# Tuning a minibinder against a PemK/MazF toxin

The starting design was a helical minibinder of 81 residues, set against the strands and loops of a type II toxin-antitoxin system PemK/MazF family toxin from Cytophagales.

Target sequence: MKKGDILQVQFSFTNQQGSKRRPALVLAVEAPDITVAFITGNLALAQPHDVVLQPNTLNRLSKASLVRVLKLATLDPSQLSGRIGELTDAELVQVNEGLKKGLQF

Starting binder sequence: PKSPEEIVDIFLNVVADDGLQNPHADQDAVYRAALEVAERYAEDELREQFRRLIRAEPQFFMILSDRELEILLASFERELQ

Every structure and every change in binding described here was computed, and none was checked by experiment.

The binder's first helix ran past target Lys20, Arg22 and Asn42. The following loop and helix 2 met a hydrophobic patch formed by target Phe11, Phe13, Phe38 and Leu75. Helix 4 and the loop before it covered target Ala44, Leu45 and the positively charged Arg68 and Lys71. Each mutant was built on the best design so far, called the baseline, and compared with it.

## Mutant 1

For binding to the target, p.Gln27Lys was predicted to be harmful. The glutamine in helix 2 had rested against target Phe13, and with lysine the binder could not be placed reliably. A charge beside that ring may have been costly in this setting, and the starting design stayed.

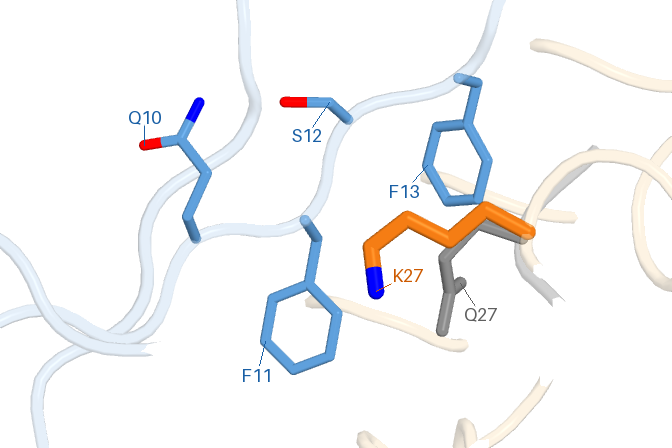
The p.Gln27Lys site beside target Phe11, Ser12 and Phe13, with the old side chain in gray, the new one in orange and target residues in blue. The close-ups each come from a single predicted structure, whose polar contacts are dashed; only those that persist from model to model count as bonds in the text.

## Mutant 2

Following p.Pro1His and p.Gln27Lys, the binder was expected to hold the target less tightly. Its terminal proline had made no lasting contact, and the complex was again uncertain. Changing the chain's tip did not rescue the lysine.

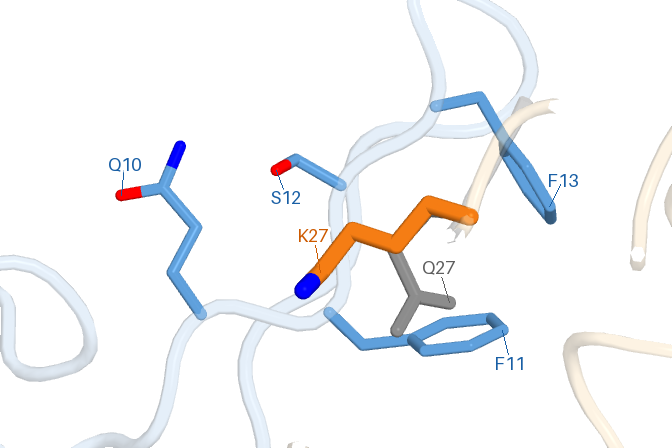
The p.Gln27Lys site with target Gln10 through Phe13.

## Mutant 3

Built from the baseline, the p.Asp17Thr and p.Asp18Tyr mutant was a much weaker binder in prediction. In helix 1, Asp17 had made a backbone hydrogen bond to target Thr40, while Asp18 bonded to target Asn42 and touched Leu45. No dependable arrangement emerged. Tyrosine may have been too bulky, but neither mutation was tested alone.

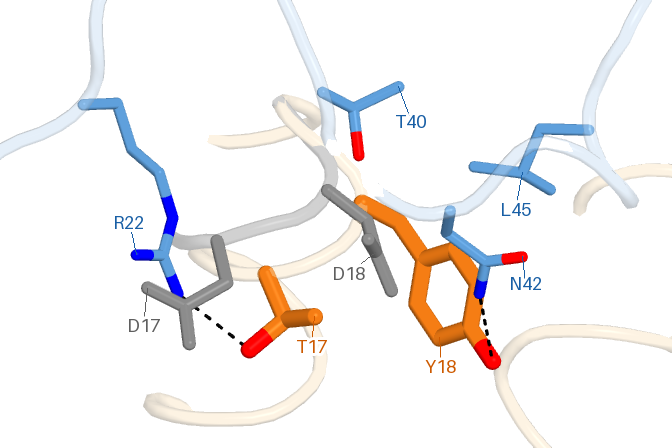
Mutations p.Asp17Thr and p.Asp18Tyr near target Arg22, Thr40, Asn42 and Leu45.

## Mutant 4

With p.Asn13Asp and p.Gln27Phe, modelled recognition of the target was about equal to the baseline's. Binder position 13 traded its hydrogen bond to target Lys20 for a salt bridge, and binder Asp9 gained one too. The new phenylalanine reached target Phe11 as well as Phe13. These plausible contacts brought no net gain, and neither mutation was kept.

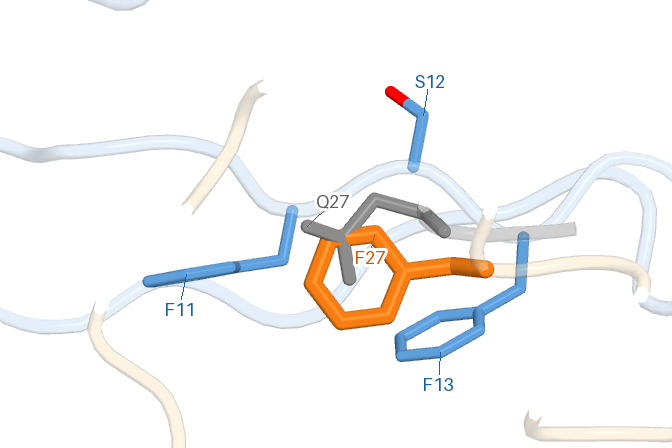
The p.Gln27Phe site with target Phe11, Ser12 and Phe13.

## Mutant 5

The mutation p.Gly19Arg was very harmful to predicted binding. This glycine, in the loop after helix 1, had only grazed target Arg22, and the mutant found no convincing fit. A long, positive side chain probably lacked room there.

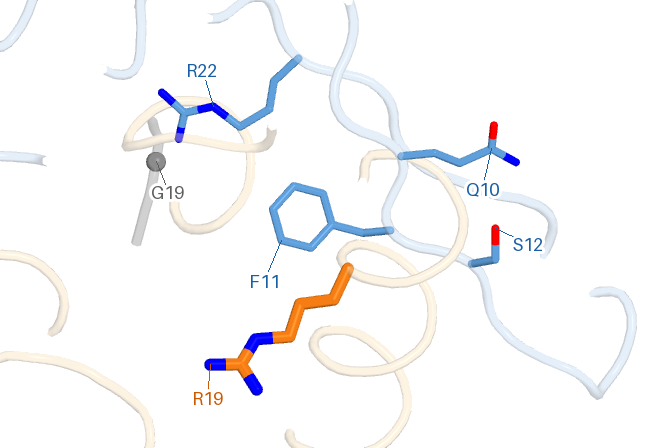
The p.Gly19Arg mutant laid onto the earlier design's pose, near target Phe11 and Arg22.

## Mutant 6

Following p.Asn13Ser and p.Leu64Asp, the binder was predicted to bind far more tightly. Serine preserved the hydrogen bond to target Lys20. In the loop before helix 4, Leu64 had hardly reached target Lys71, whereas aspartate formed a salt bridge with it.

Binder Asp9 also paired with target Lys20, binder Arg67 bonded to the backbone of target Leu45, and the backbone bond to Lys71 shifted from binder Ile63 to Met62. Better charge pairing plausibly helped, though the credit could not be divided. Both mutations entered the baseline.

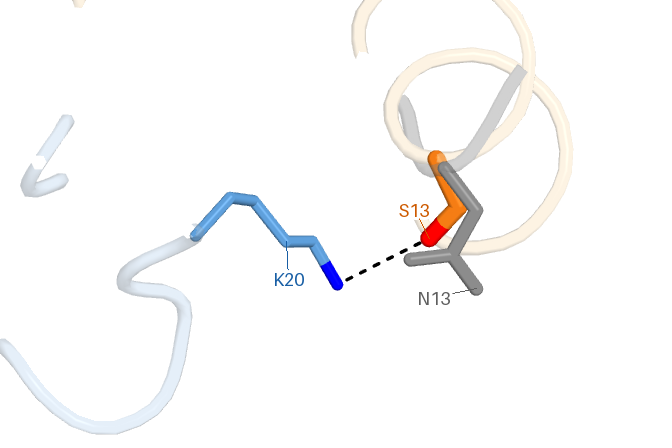
The p.Asn13Ser site beside target Lys20.

## Mutant 7

Made from this new baseline, p.Gly19Ala was computed to be much the weaker binder. Glycine had sat just within reach of target Arg22, Phe38, Thr40 and Lys71, and alanine left the placement unresolved. Even a methyl group seemed too much, suggesting tight space or a backbone shape that favors glycine.

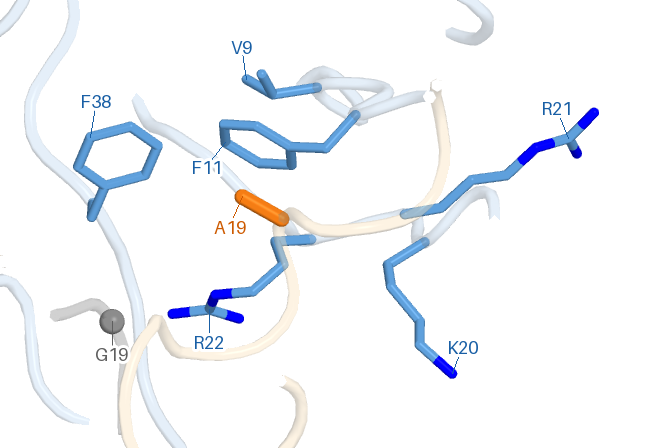
The p.Gly19Ala mutant overlaid on the earlier pose, with target Phe11, Arg22 and Phe38.

## Mutant 8

In the p.Ser13Val and p.Gly19Pro mutant, predicted recognition was far poorer than in the baseline. No trustworthy complex was obtained. Valine lacks the hydroxyl that serine could offer target Lys20, and proline restricts the backbone where glycine frees it, so either could have contributed.

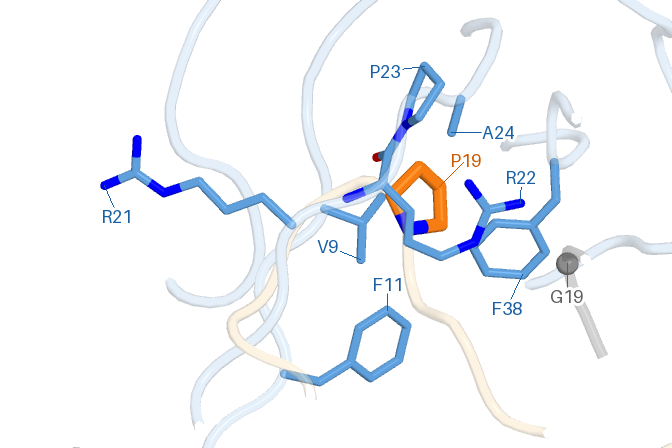
The p.Gly19Pro site laid onto the earlier pose, near target Phe11, Arg22 and Phe38.

## Mutant 9

For modelled binding, p.Ile63Tyr was strongly detrimental. Both the old and new loop residues only brushed target Lys71, so the contacts did not explain the loss.

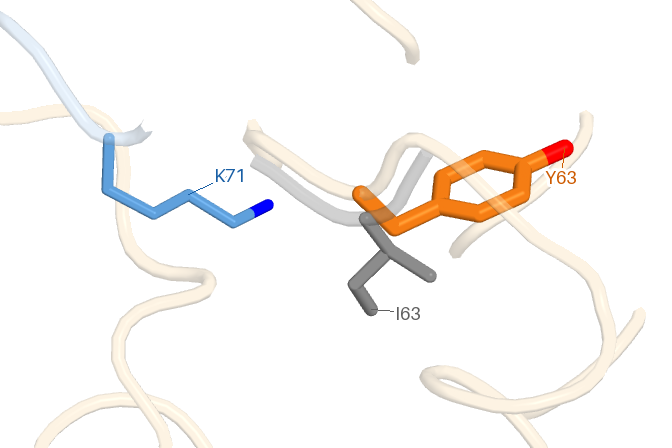
The p.Ile63Tyr site beside target Lys71.

## Mutant 10

After p.Asp9Leu and p.Leu12Ala, the binder was expected to bind much less tightly. In helix 1, Asp9 had formed a salt bridge with target Lys20, and Leu12 had leaned on target Phe13. The mutant's position was uncertain, but removing a charge and shortening a hydrophobic side chain may have cost both supports.

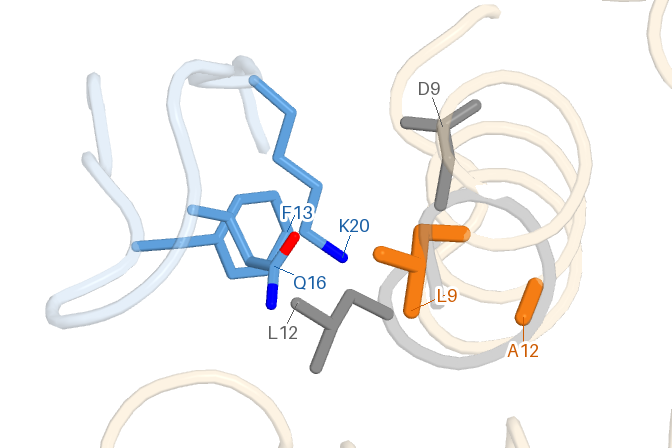
Mutations p.Asp9Leu and p.Leu12Ala with target Phe13, Gln16 and Lys20.

## Mutant 11

The p.Gln21Phe mutant was predicted to be a stronger binder than the baseline. The loop glutamine had touched target Phe11, while phenylalanine met both Phe11 and Phe13. An aromatic ring probably covered this greasy patch better than a polar amide.

Nearby contacts shifted too: binder Asp17 settled against target Arg22 and binder Gln27 bonded to the backbone of target Ser12, while binder Ala16 lost its backbone bond to Arg22. The mutation was carried forward.

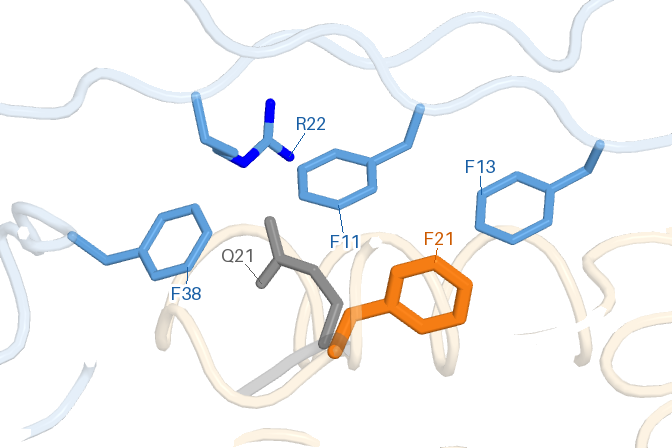
The p.Gln21Phe site among target Phe11, Phe13, Arg22 and Phe38.

## Mutant 12

With p.Leu20Phe, computed recognition fell far below the baseline's. The loop leucine had skimmed target Leu45, Arg68 and Lys71. Phenylalanine pressed against Leu45 and Lys71, but binder Glu68 lost contact with Leu45, and binder Ile71 with target Ala44. The ring may have wedged helix 4 away.

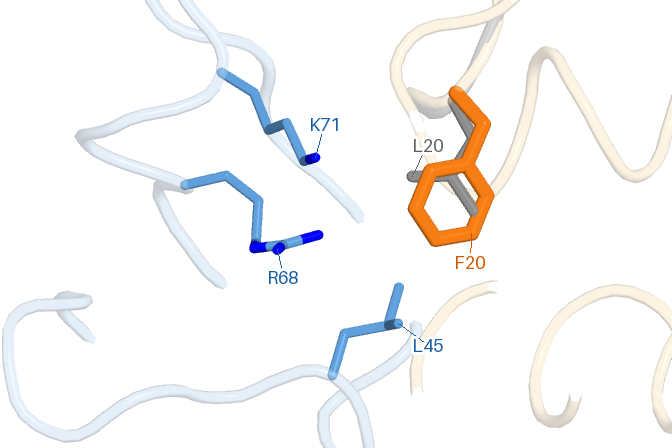
The p.Leu20Phe site with target Leu45, Arg68 and Lys71.

## Mutant 13

Together, p.Ile63Trp and p.Ile71Phe were predicted to be very damaging to binding. Binder Ile63 had lain at the fringe of target Lys71, and Ile71 in helix 4 had covered target Ala44 and Leu45. The larger rings may not have fitted, although no reliable complex was available to show it.

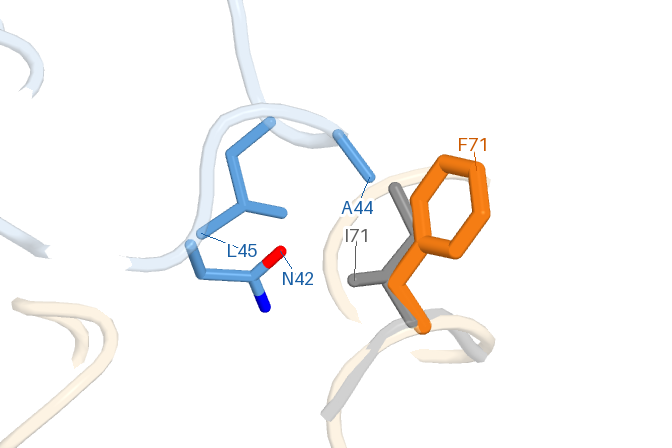
The p.Ile71Phe site near target Asn42, Ala44 and Leu45.

## Mutant 14

Following p.Asp28Asn and p.Asp64Lys, the binder was modelled as binding less tightly. Asparagine in helix 2 added hydrogen bonds to target Thr14, but lysine at position 64 gave up the salt bridge to target Lys71. Putting like charges together was the likelier cause, though it was not isolated.

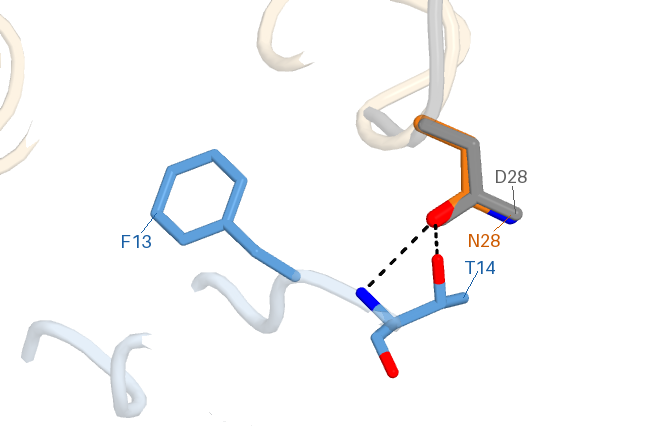
The p.Asp28Asn site beside target Phe13 and Thr14.

## Mutant 15

Derived from the same baseline, p.Asp18His was by far the weaker binder in prediction. Histidine kept aspartate's contacts with target Asn42 and Leu45. However, binder Asp17 lost its packing against target Arg22, and helix 4 lost some against Ala44 and Leu45. The larger ring may have displaced its neighbors.

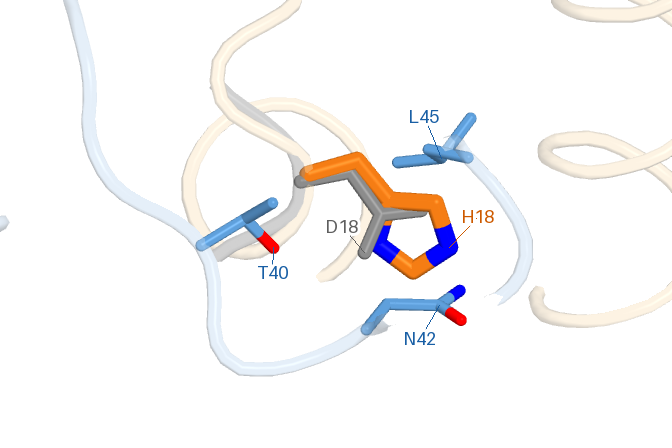
The p.Asp18His site with target Thr40, Asn42 and Leu45.

## Mutant 16

In the p.Ala16Ile and p.Gln27Lys mutant, predicted recognition improved over the baseline. Alanine in helix 1 had touched only target Arg22. Isoleucine also reached Phe11, Phe13 and Lys20, and regained the backbone bond to Arg22. Binder position 27 exchanged its contacts with target Ser12 for packing against Phe11 and Phe13.

Since the lysine had hurt earlier, isoleucine filling hydrophobic space was a tempting explanation. The surroundings had changed, however, and lysine's hydrocarbon stem may now have helped. Both mutations joined the baseline.

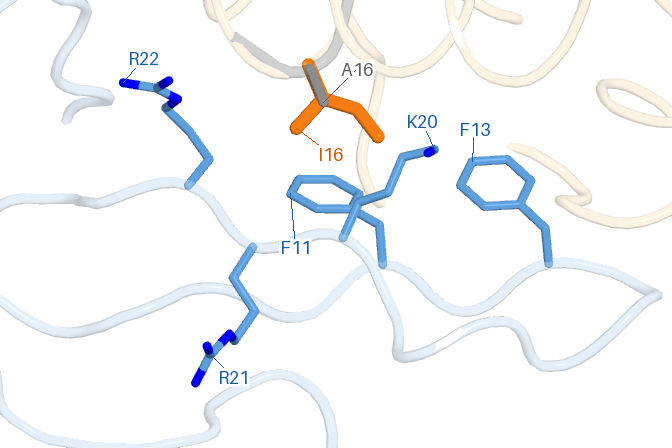
The p.Ala16Ile site among target Phe11, Phe13, Lys20 and Arg22.

## Mutant 17

For computed binding, p.Asp17Leu with p.Asp28Leu was harmful. Binder Asp17 had by now formed a salt bridge and a backbone bond with target Arg22, and leucine retained only the backbone bond to Thr40. Binder position 28 lost its hydrogen bond to target Thr14. Leucine apparently served these polar partners poorly.

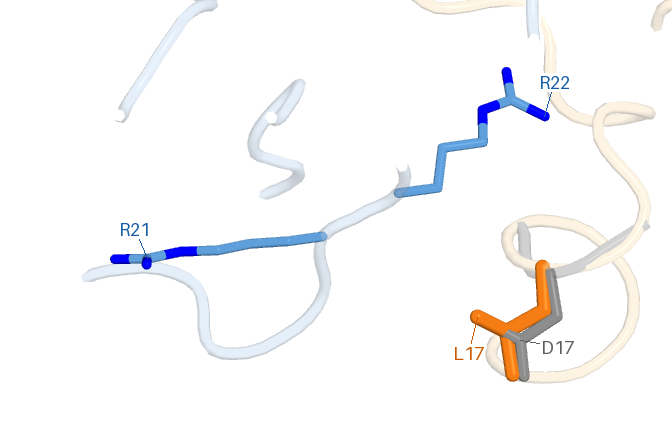
The p.Asp17Leu site beside target Arg21 and Arg22.

## Mutant 18

After p.Met62Ile and p.Asp64Lys, the binder was expected to hold on far less tightly. Isoleucine preserved methionine's contacts with target Phe38 and Lys71, but the salt bridge from position 64 vanished again, and binder Tyr31 left target Phe13. The charge reversal remained a suspect, and a branched residue in the loop may have added strain.

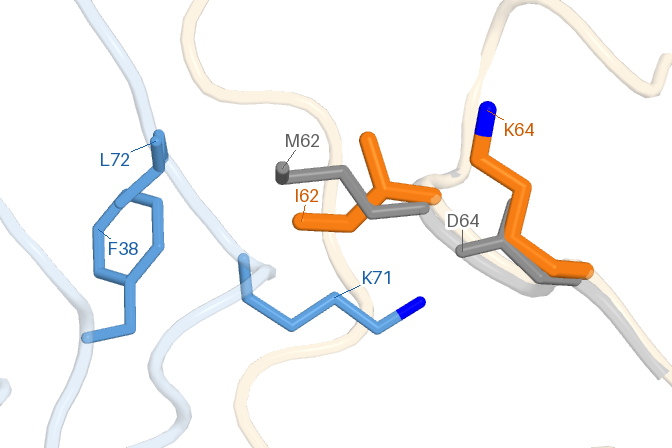
Mutations p.Met62Ile and p.Asp64Lys near target Phe38, Lys71 and Leu72.

## Mutant 19

Built from the baseline, the p.Pro23Glu and p.Glu68Asp mutant was predicted to be much the weaker binder. Loop position 23 lost its backbone bond to target Gln79 and set a charge against Phe11, Phe38 and Leu75. Binder Asp68 kept the salt bridges to target Arg68 and Lys71, while binder Lys27 and Met62 slipped off Phe11 and Phe38, respectively. An acid on the hydrophobic patch was the more likely problem, though both mutations could have mattered.

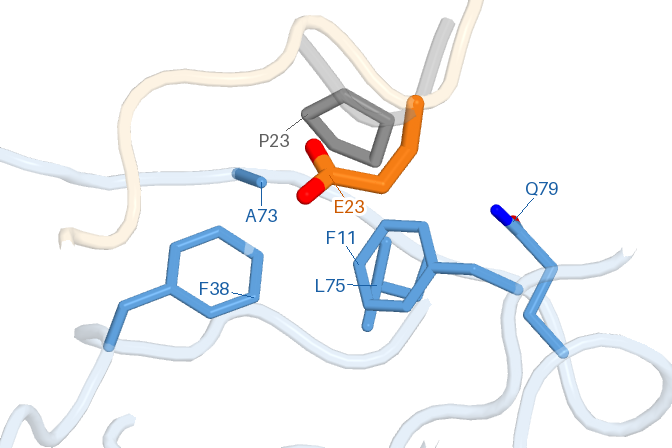
The p.Pro23Glu site with target Phe11, Phe38, Leu75 and Gln79.

## The final design

The best design overall was mutant 16, carrying p.Asn13Ser, p.Ala16Ile, p.Gln21Phe, p.Gln27Lys and p.Leu64Asp. It was predicted to bind far better than the start, and its interface was modelled with confidence.

Final binder sequence: PKSPEEIVDIFLSVVIDDGLFNPHADKDAVYRAALEVAERYAEDELREQFRRLIRAEPQFFMIDSDRELEILLASFERELQ

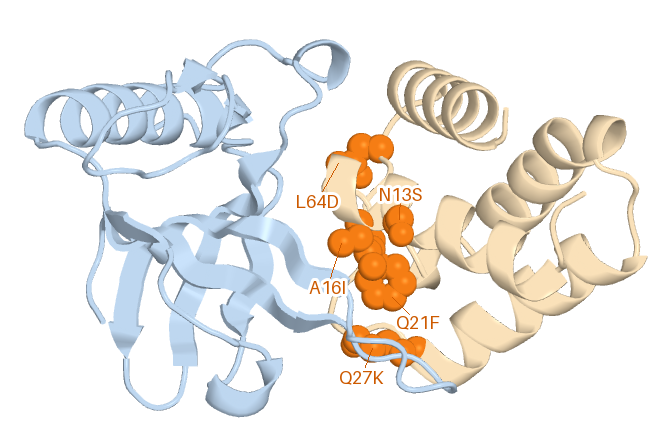
The whole final complex, with the target in pale blue, the binder in pale orange and side chains that differ from the start as orange spheres.

## What this target wants

The predictions favored hydrophobic cover for target Phe11 and Phe13, supplied by binder Leu12, Ile16, Phe21, Tyr31 and probably the stem of Lys27. Of these, only Phe21 was shown to help as a single mutation. Binder Pro23 and Met62 covered target Phe38, and binder Ile71 covered target Ala44 and Leu45.

Around that patch, they favored acids facing positive charges: binder Asp9 at target Lys20, Asp17 at Arg22, Asp64 at Lys71, and Glu68 at Arg68 and Lys71. Small polar side chains at binder positions 13, 18 and 28 supplied hydrogen bonds to target Lys20, Asn42 and Thr14, respectively.

The predictions argued against replacing binder Gly19 or putting rings at positions 18, 20 and 63. Paired mutations also cautioned against stripping the acids, making position 64 positive or charging position 23. Added bulk paid off beside target Phe11 and Phe13, while near Leu45 and Lys71 the models favored modest side chains and matched charges.